Scientist: A phenylalanine sits in a loop of our target, a bacterial DUF488 domain-containing protein, and a nanobody is designed against that region.

The target sequence is MIYTIGHSSHEPDALLTLLRRHGVTAVADVRSQPYSRRFPHYSRKALKGWLQEQGIAYVFLGRELGGRSADPDHYDETGRVDYGKLAASEPFRSGIDRLRQGMAAYRIALLCAERDPLDCHRGLLIAPRLQEAGVEVGHILADGGLEPHRQTEERLLSLLGLADDLFGEPRAQRLMLAYRRRAEEAAYRKPTGGRP

The starting nanobody is QVQLVESGGGLVQAGGSLRLSCAASGITFRINAMGWYRQAPGKERELVAGIYIKSDITYYADSVKGRFTISRDNAKNTVYLQMNSLKPEDTAVYYCAAMVKIPVPQYYWGQGTQVTVSS

Backbone model:
């Protein structure tokens, strides 16, 4: 199983308690921009150093598994990142392969900022691709519980009013539409005009 | 009592356009989806277009994709069907439907509005 967690506004000790409750031994940082002005202890260097002091491995995978891209072809006409194109990219496939290989030695948690996986590419991009590769995914909750990603998918369908088949559409098609619709709301968008 | 009132039907030449409206009233519970169905003489009623109220996600039958657009007014319980590039085979009675799940799907129907497309 791959775990995920959002650092949100957690104090460092609270995050550590959550990670240890689930036996996490490695953190894969999947933030494209691994910095936090609001919470400086979650910036990449500080977080890495602190986790290593606590005996937890750290790897940065924001280039491979981040929710942004340096490739302009990975964006739609509105400047929003296209998760389908990210998922098909070589860096993303390499990142998934690294996670699958690391599972032999580590209990891995993916780290993002957002509290809810449905507000983050960890839930809308990475988790569904791990499931397609035969890897179960669980989201660590702030209360210490674990939400299996299949339950997160039911929550996504309910959020969008797609839990029931009202037009003769199979669940798989409704789920694909739900991911696409939610990504339109949550995925990174380049600033329009972009220039001083 | 849930009531669906359709308007906007009529006679139009092939290649023309019509806009159907459906106003829903008397709703005491949540509507999950609204849609348009049609029935041509001697044929079964078929789904044309639908919209999920919570998300505004739309569905279209293959025969109308790219020509018909379903939309709704968020401030009103009103759904629209913009029908462009009309063909004689679009001739039918068009029905508005509201769909709810309690605990099985239930459908509420309007009386229908005739659309006739002449060649």
């Amino acid at each position: 199983m791959i775990y995920t967690i959002g650092h949100s506004s957690h104090e460092p000790d609270a995050l550590l308690t959550l990670l240890r409750r689930h036996g996490v031994t490695a953190v894969a940082d999947v933030r494209s921009q691994p910095y936090s002005r609001r919470f400086p202890h979650y910036s990449r260097k500080a977080l890495k150093g602190w986790l290593q002091e606590q005996g937890i491995a750290y790897v940065f995978l924001g280039r491979e598994l981040g929710g942004r891209s340096a490739d302009p072809d990975h964006y739609d006409e509105t400047g929003r990142v296209d998760y389908g194109k990210l998922a098909a990219s070589e860096p993303f496939r390499s990142g998934i392969d690294r996670l699958r290989q690391g599972m032999a030695a580590y209990r891995i948690a993916l780290l993002c900022a957002e509290r809810d996986p449905l507000d983050c590419h960890r839930g809308l991009l990475i988790a569904p691709r791990l499931q397609e590769a035969g890897v179960e995914v669980g989201h660590i909750l702030a209360d210490g519980g674990l939400e299996p990603h299949r339950q997160t998918e039911e929550r996504l369908l309910s959020l969008l009013g797609l839990a029931d088949d009202l037009f003769g559409e199979p669940r798989a098609q409704r789920l694909m539409l739900a991911y696409r619709r939610r990504a339109e709301e949550a995925a990174y968008r380049k600033p329009t005009g972009g220039r001083p | 009592q849930v009531q669906l009132v359709e308007s906007g039907g009529g006679l139009v030449q092939a290649g023309g356009s019509l806009r159907l409206s459906c106003a829903a009233s008397g709703i005491t519970f949540r509507i999950n989806a609204m849609g348009w169905y049609r029935q041509a003489p001697g044929k079964e009623r078929e789904l044309v277009a639908g919209i999920y109220i919570k998300s505004d996600i739309t569905y279209y039958a293959d025969s109308v994709k790219g020509r018909f657009t379903i939309s709704r007014d968020n401030a009103k319980n009103t759904v629209y069907l913009q029908m462009n590039s009309l063909k004689p085979e679009d001739t039918a009675v068009y029905y508005c439907a509201a769909m709810v799940k309690i605990p099985v799907p239930q459908y509420y129907w309007g009386q229908g509005t005739q659309v006739t497309v002449s060649s």

Colleague: That residue is Phe167. Numbering runs sequentially along each chain, with no antibody scheme, so every residue we mention from 158 upward is the target's, and the rest are the binder's. All structures and effects on binding are computed, not measured.

Scientist: The first step puts asparagine in place of Gln106, a CDR3 residue with no steady target contact. What's the likely effect?

Colleague: Likely no real change in binding. The shorter amide finds no steady partner either, so the starting design remains the running best.

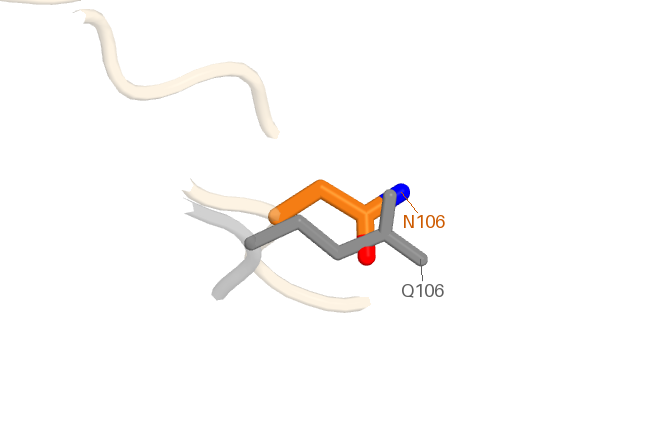
Asparagine in place of Gln106, with no target residue near enough to draw; close-ups show old side chains gray, new ones orange and target residues blue. Each close-up shows one of several predicted models, with close polar atoms joined by dashes; the description keeps to bonds found in a majority of the models.

Scientist: Ile57 in CDR2 rests against Leu162 and Arg181. Does tryptophan in its place impair binding?

Colleague: Yes, binding is predicted to suffer, and the complex has no reliable pose. The large indole may not fit where isoleucine does.

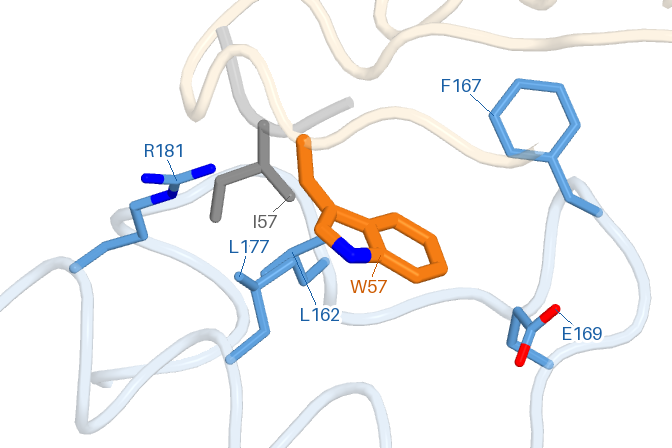
Tryptophan in place of Ile57, with target Leu162, Phe167, Glu169, Leu177 and Arg181.

Scientist: Its neighbor Asp56 has no steady target contact. With glycine in its place, can the variant out-bind the running best?

Colleague: No, it is predicted to fall short, and its placement is uncertain. Contacts don't explain this; glycine might loosen CDR2.

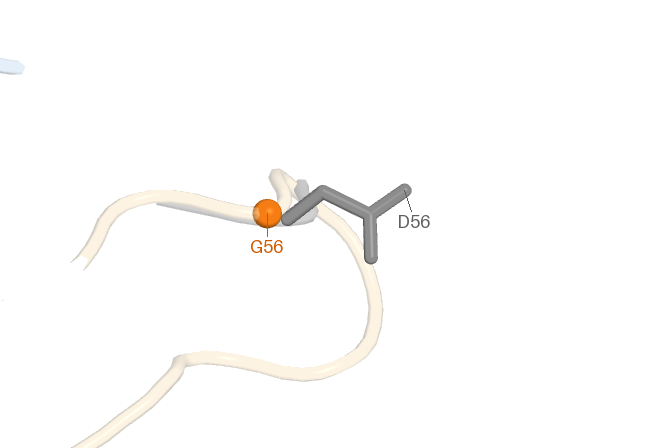
Glycine in place of Asp56, with no target residue near enough to draw.

Scientist: Gly50 in CDR2 just grazes Phe167. Does isoleucine in its place weaken or strengthen the association?

Colleague: It weakens the predicted association. Without a dependable pose the cause is unclear, so Gly50 stays.

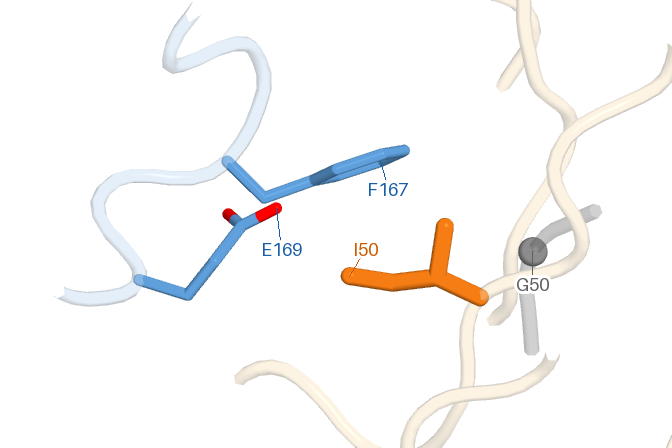
Isoleucine in place of Gly50, with target Phe167 and Glu169.

Scientist: Next, in CDR3, come phenylalanine in place of Met99, which lies against Phe167, and lysine in place of Tyr107, which brushes Leu166. Would one anticipate poorer binding?

Colleague: No; one would anticipate better binding, and this becomes the running best. Phe99 contacts both Leu166 and Phe167, while Lys107 has no steady contact. Elsewhere, Asn32 gains a hydrogen bond to the Gly161 backbone, and Lys101 stops packing against Asp164. An aromatic ring plausibly suits this hydrophobic pair, but neither substitution can be credited alone.

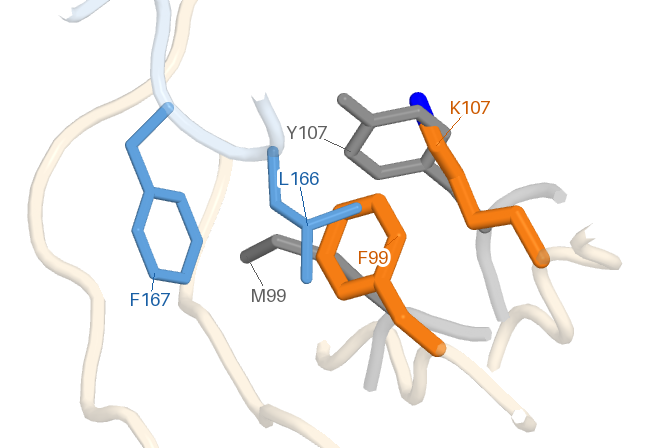
Phenylalanine in place of Met99 and lysine in place of Tyr107, with target Leu166 and Phe167.

Scientist: What's the likely effect of asparagine in place of Gly35, a CDR1 residue without steady contact, plus serine in place of Gly50, at the edge of Phe167?

Colleague: Likely a large loss in binding. No reliable pose emerges, and this step can't apportion the blame.

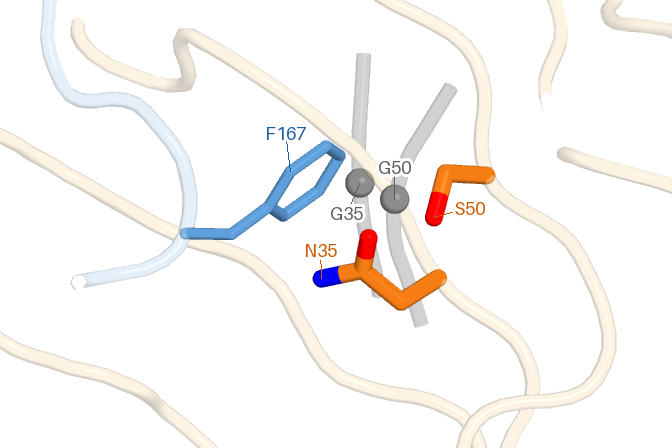
Asparagine in place of Gly35 and serine in place of Gly50, with target Phe167.

Scientist: Does serine in place of Gly50, beside Phe167, impair binding on its own?

Colleague: Yes, predicted binding is severely impaired, again with no trustworthy pose. Serine is therefore enough for a large loss, and the effect of Asn35 remains unknown.

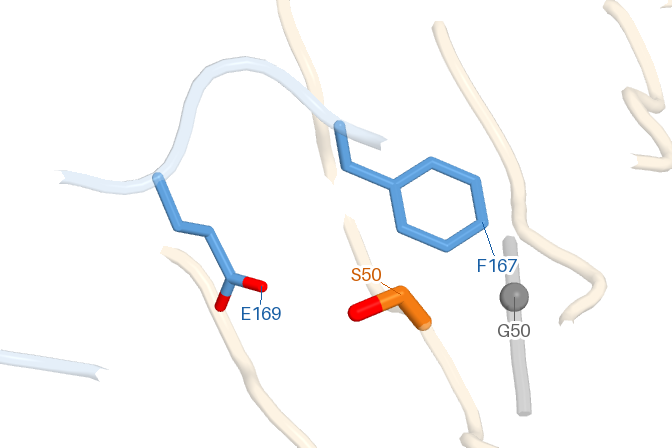
Serine in place of Gly50, with target Phe167 and Glu169.

Scientist: In CDR1, Asn32 hydrogen-bonds to the Gly161 backbone and Met34 skims Phe167. With tyrosine in place of Asn32 and leucine in place of Met34, can the variant out-bind the running best?

Colleague: No, it falls short in the prediction. Tyr32 trades the backbone bond for a hydrogen bond to Asp164 and contact with Leu166, while Leu34 still only skims Phe167. New contacts don't guarantee a gain, and either substitution could be responsible.

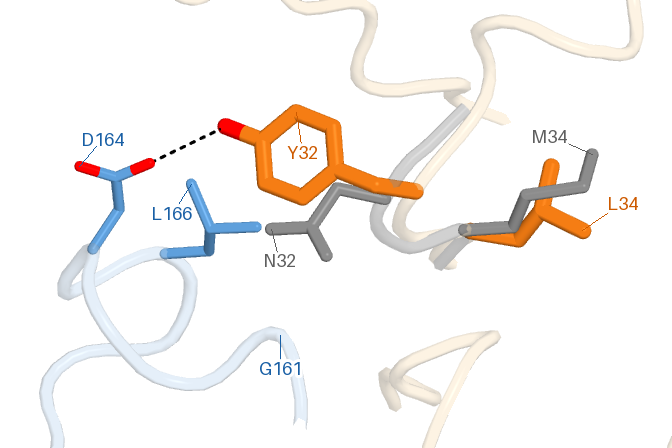
Tyrosine in place of Asn32 and leucine in place of Met34, with target Gly161, Asp164 and Leu166.

Scientist: Does isoleucine in place of Asn32, the partner of the Gly161 backbone, weaken or strengthen the association?

Colleague: It strengthens the modelled association and is carried forward. Ile32 gives up the hydrogen bond and settles against Leu166. Covering that leucine with a compact hydrophobic side chain seems worth more than the polar link.

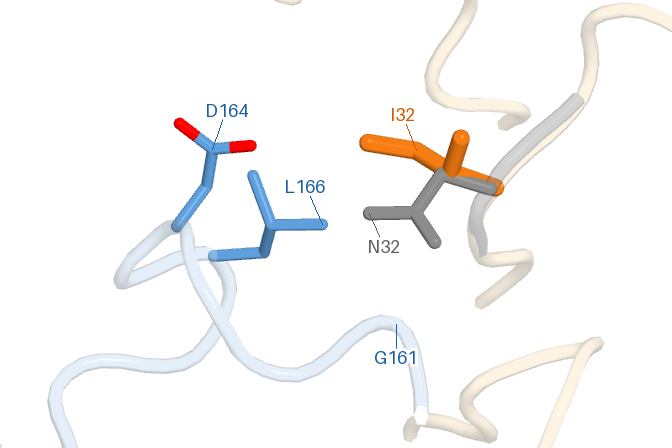
Isoleucine in place of Asn32, with target Gly161, Asp164 and Leu166.

Scientist: Ala33 in CDR1 sits against Phe167. With glycine in its place, would one anticipate poorer binding?

Colleague: No; better binding is anticipated, making this the running best. Gly33 only brushes Leu166, but Ile32 now also reaches Asp164, and Lys54 gains contact with Leu159. Removing the methyl group may let neighboring residues settle closer to the target.

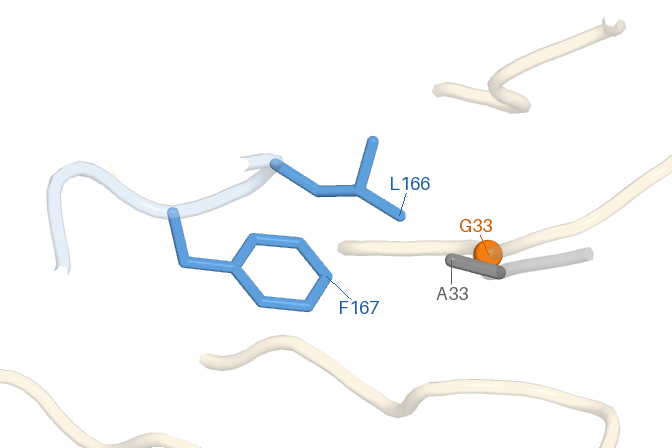
Glycine in place of Ala33, with target Leu166 and Phe167.

Scientist: Ser55 in CDR2 nestles against Leu160 and hydrogen-bonds to its backbone, while its own backbone bonds to Arg181. Pro105 in CDR3 leans on Asp164. What's the likely effect of glycine in place of Ser55 and threonine in place of Pro105?

Colleague: Likely a loss in binding. Gly55 makes backbone hydrogen bonds with Leu160 and Arg181 but loses the packing, and Thr105 only grazes Asp164 and Leu166. Thinner contact or added flexibility at either position could explain it.

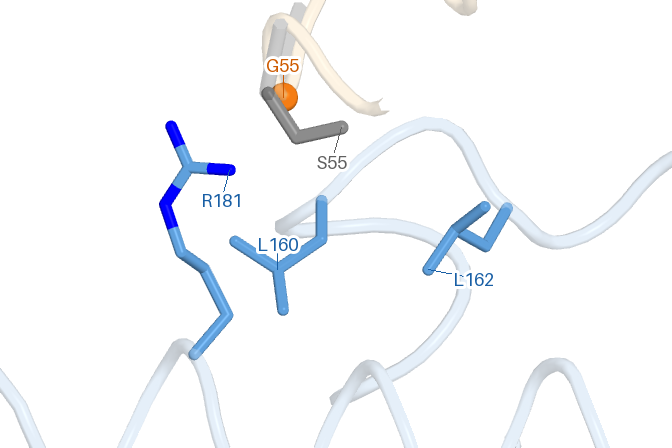
Glycine in place of Ser55, with target Leu160, Leu162 and Arg181.

Scientist: Gly50 still lightly touches Phe167. Does serine in its place impair binding now that Ile32 and Gly33 are present?

Colleague: Yes, predicted binding is impaired, though less drastically. Ser50 presses against Phe167, but the binder's Tyr59 loses contact with Phe167 and Glu169. Serine may displace that tyrosine without offering enough in return.

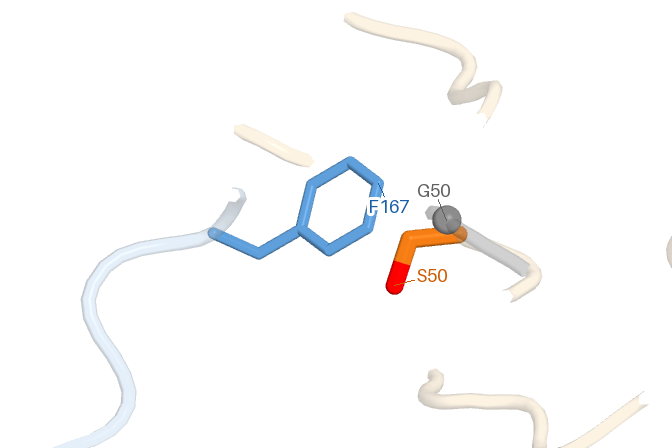
Serine in place of Gly50, with target Phe167.

Scientist: And with arginine in place of that same Gly50, can the variant out-bind the running best?

Colleague: No, they are predicted to tie, so glycine stays. Tyr59 loses the same contacts, but Arg50 lies along Phe167 and forms a salt bridge with Glu169. That charge pair, which neither serine nor isoleucine can make, may offset the loss. Size alone evidently doesn't govern this position.

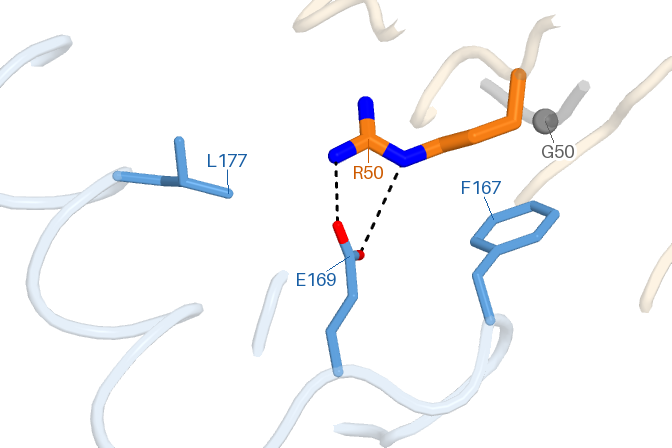
Arginine in place of Gly50, with target Phe167, Glu169 and Leu177.

Scientist: Lys54 in CDR2 hydrogen-bonds to the Ser158 backbone and runs along Leu159, Leu160 and Gly161. Does phenylalanine in its place weaken or strengthen the association?

Colleague: It weakens it, by the prediction. Phe54 makes only glancing contact with Leu160 and Gly161. This is the end of a target helix, where exposed carbonyls typically welcome a positive donor. Lysine probably suits it by supplying one on a flexible hydrocarbon chain, which a phenyl ring cannot do.

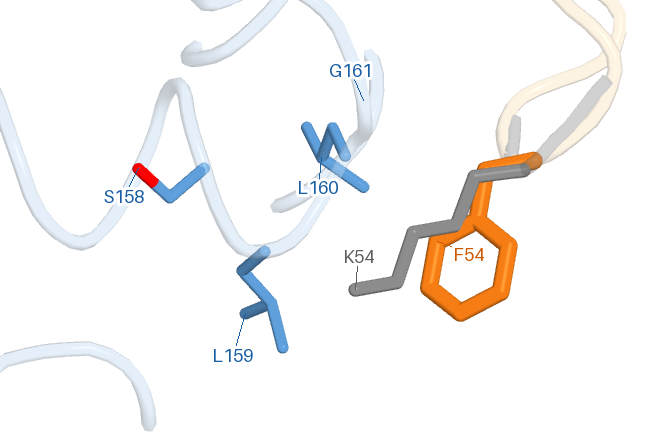
Phenylalanine in place of Lys54, with target Ser158, Leu159, Leu160 and Gly161.

Scientist: With glutamate in place of Met34, which skims Phe167, would one anticipate poorer binding?

Colleague: No, comparable binding is anticipated, and methionine stays. Glu34 is equally marginal to the interface. This side chain usually points into a nanobody's core, though, so a tie says little about whether the fold tolerates a charge there.

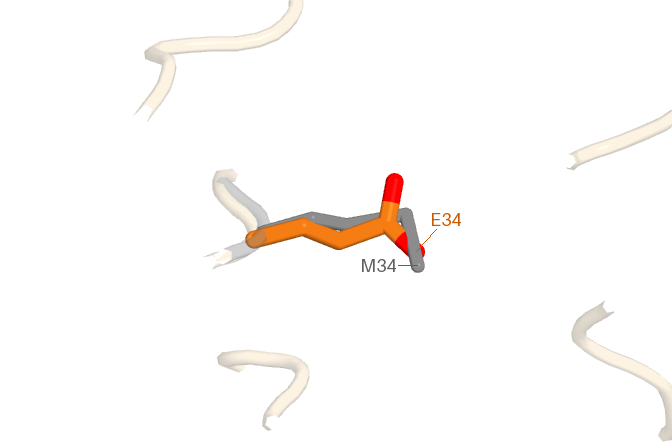
Glutamate in place of Met34, with no target residue near enough to draw.

Scientist: What's the likely effect of that glutamate in place of Met34 together with isoleucine in place of Pro105, which leans on Asp164?

Colleague: Likely no real change, so neither is kept. Glu34 still skims Phe167, and Ile105 takes over the contact with Asp164, while Ile32 loses its own. Since glutamate alone also ties, isoleucine appears an adequate stand-in for proline.

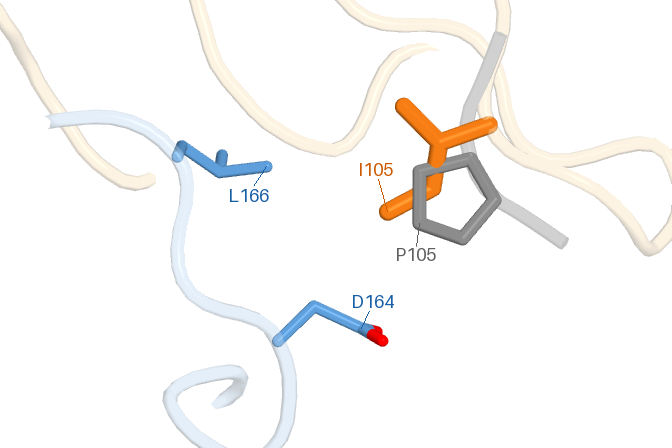
Isoleucine in place of Pro105, with target Asp164 and Leu166.

Scientist: Ile51 in CDR2 has only a faint contact with Phe167. Does leucine in its place impair binding?

Colleague: No; predicted binding is left intact, with no gain to carry forward. Leu51 touches Phe167 just as faintly, so the target probably hardly senses the different branching.

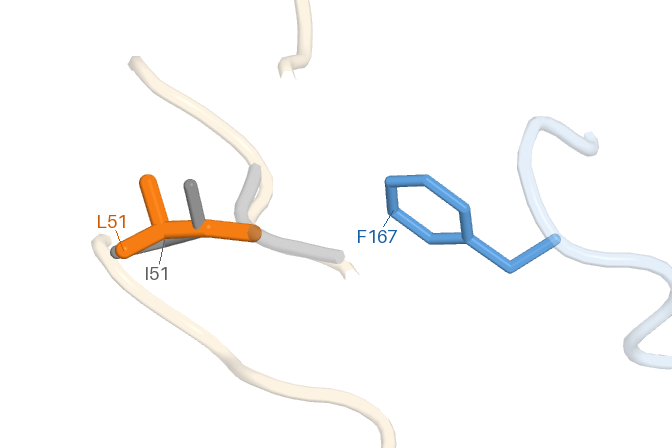
Leucine in place of Ile51, with target Phe167.

Scientist: Which design comes out best overall?

Colleague: The one carrying Ile32, Gly33, Phe99 and Lys107. It is predicted to bind far better than the starting design, with moderate confidence in the interface.

Its sequence is QVQLVESGGGLVQAGGSLRLSCAASGITFRIIGMGWYRQAPGKERELVAGIYIKSDITYYADSVKGRFTISRDNAKNTVYLQMNSLKPEDTAVYYCAAFVKIPVPQKYWGQGTQVTVSS

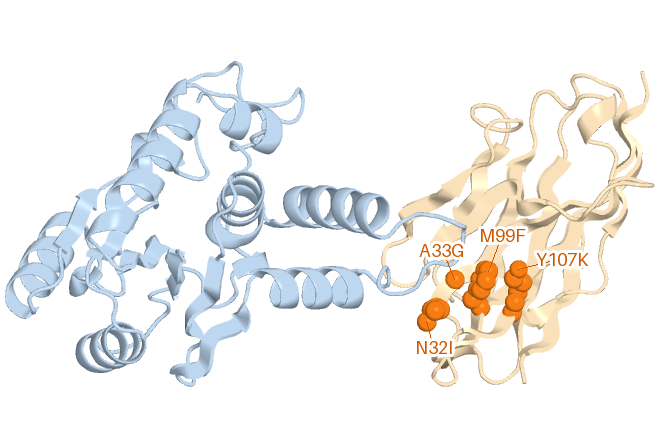
The whole final complex, with the target pale blue, the binder pale orange and side chains that differ from the start as orange spheres.

Scientist: So what does this target want from a binder?

Colleague: The predictions favor hydrophobic and aromatic cover for Leu166 and Phe167. The binder's Tyr52 and Phe99 touch both, Ile32 covers Leu166, and Tyr59 and framework Leu47 meet Phe167, though Phe99 is only assessed together with Lys107. Glycine is preferred to alanine at 33, apparently leaving room for a closer fit.

Around that center, they favor Lys54 bonding to the Ser158 backbone and a modest hydrophobic side chain, Ile57, against Leu162 and Arg181. The best design also keeps Ser55 hydrogen-bonded to Leu160, and meets Asp164 with a salt bridge from Lys101 and packing from Pro105.

They disfavor the aromatic replacements tried at 54 and 57, glycine at 56, and serine or isoleucine at 50. At that last position, the predictions favor either glycine, which leaves Tyr59 against the target, or arginine, which pairs with Glu169 itself.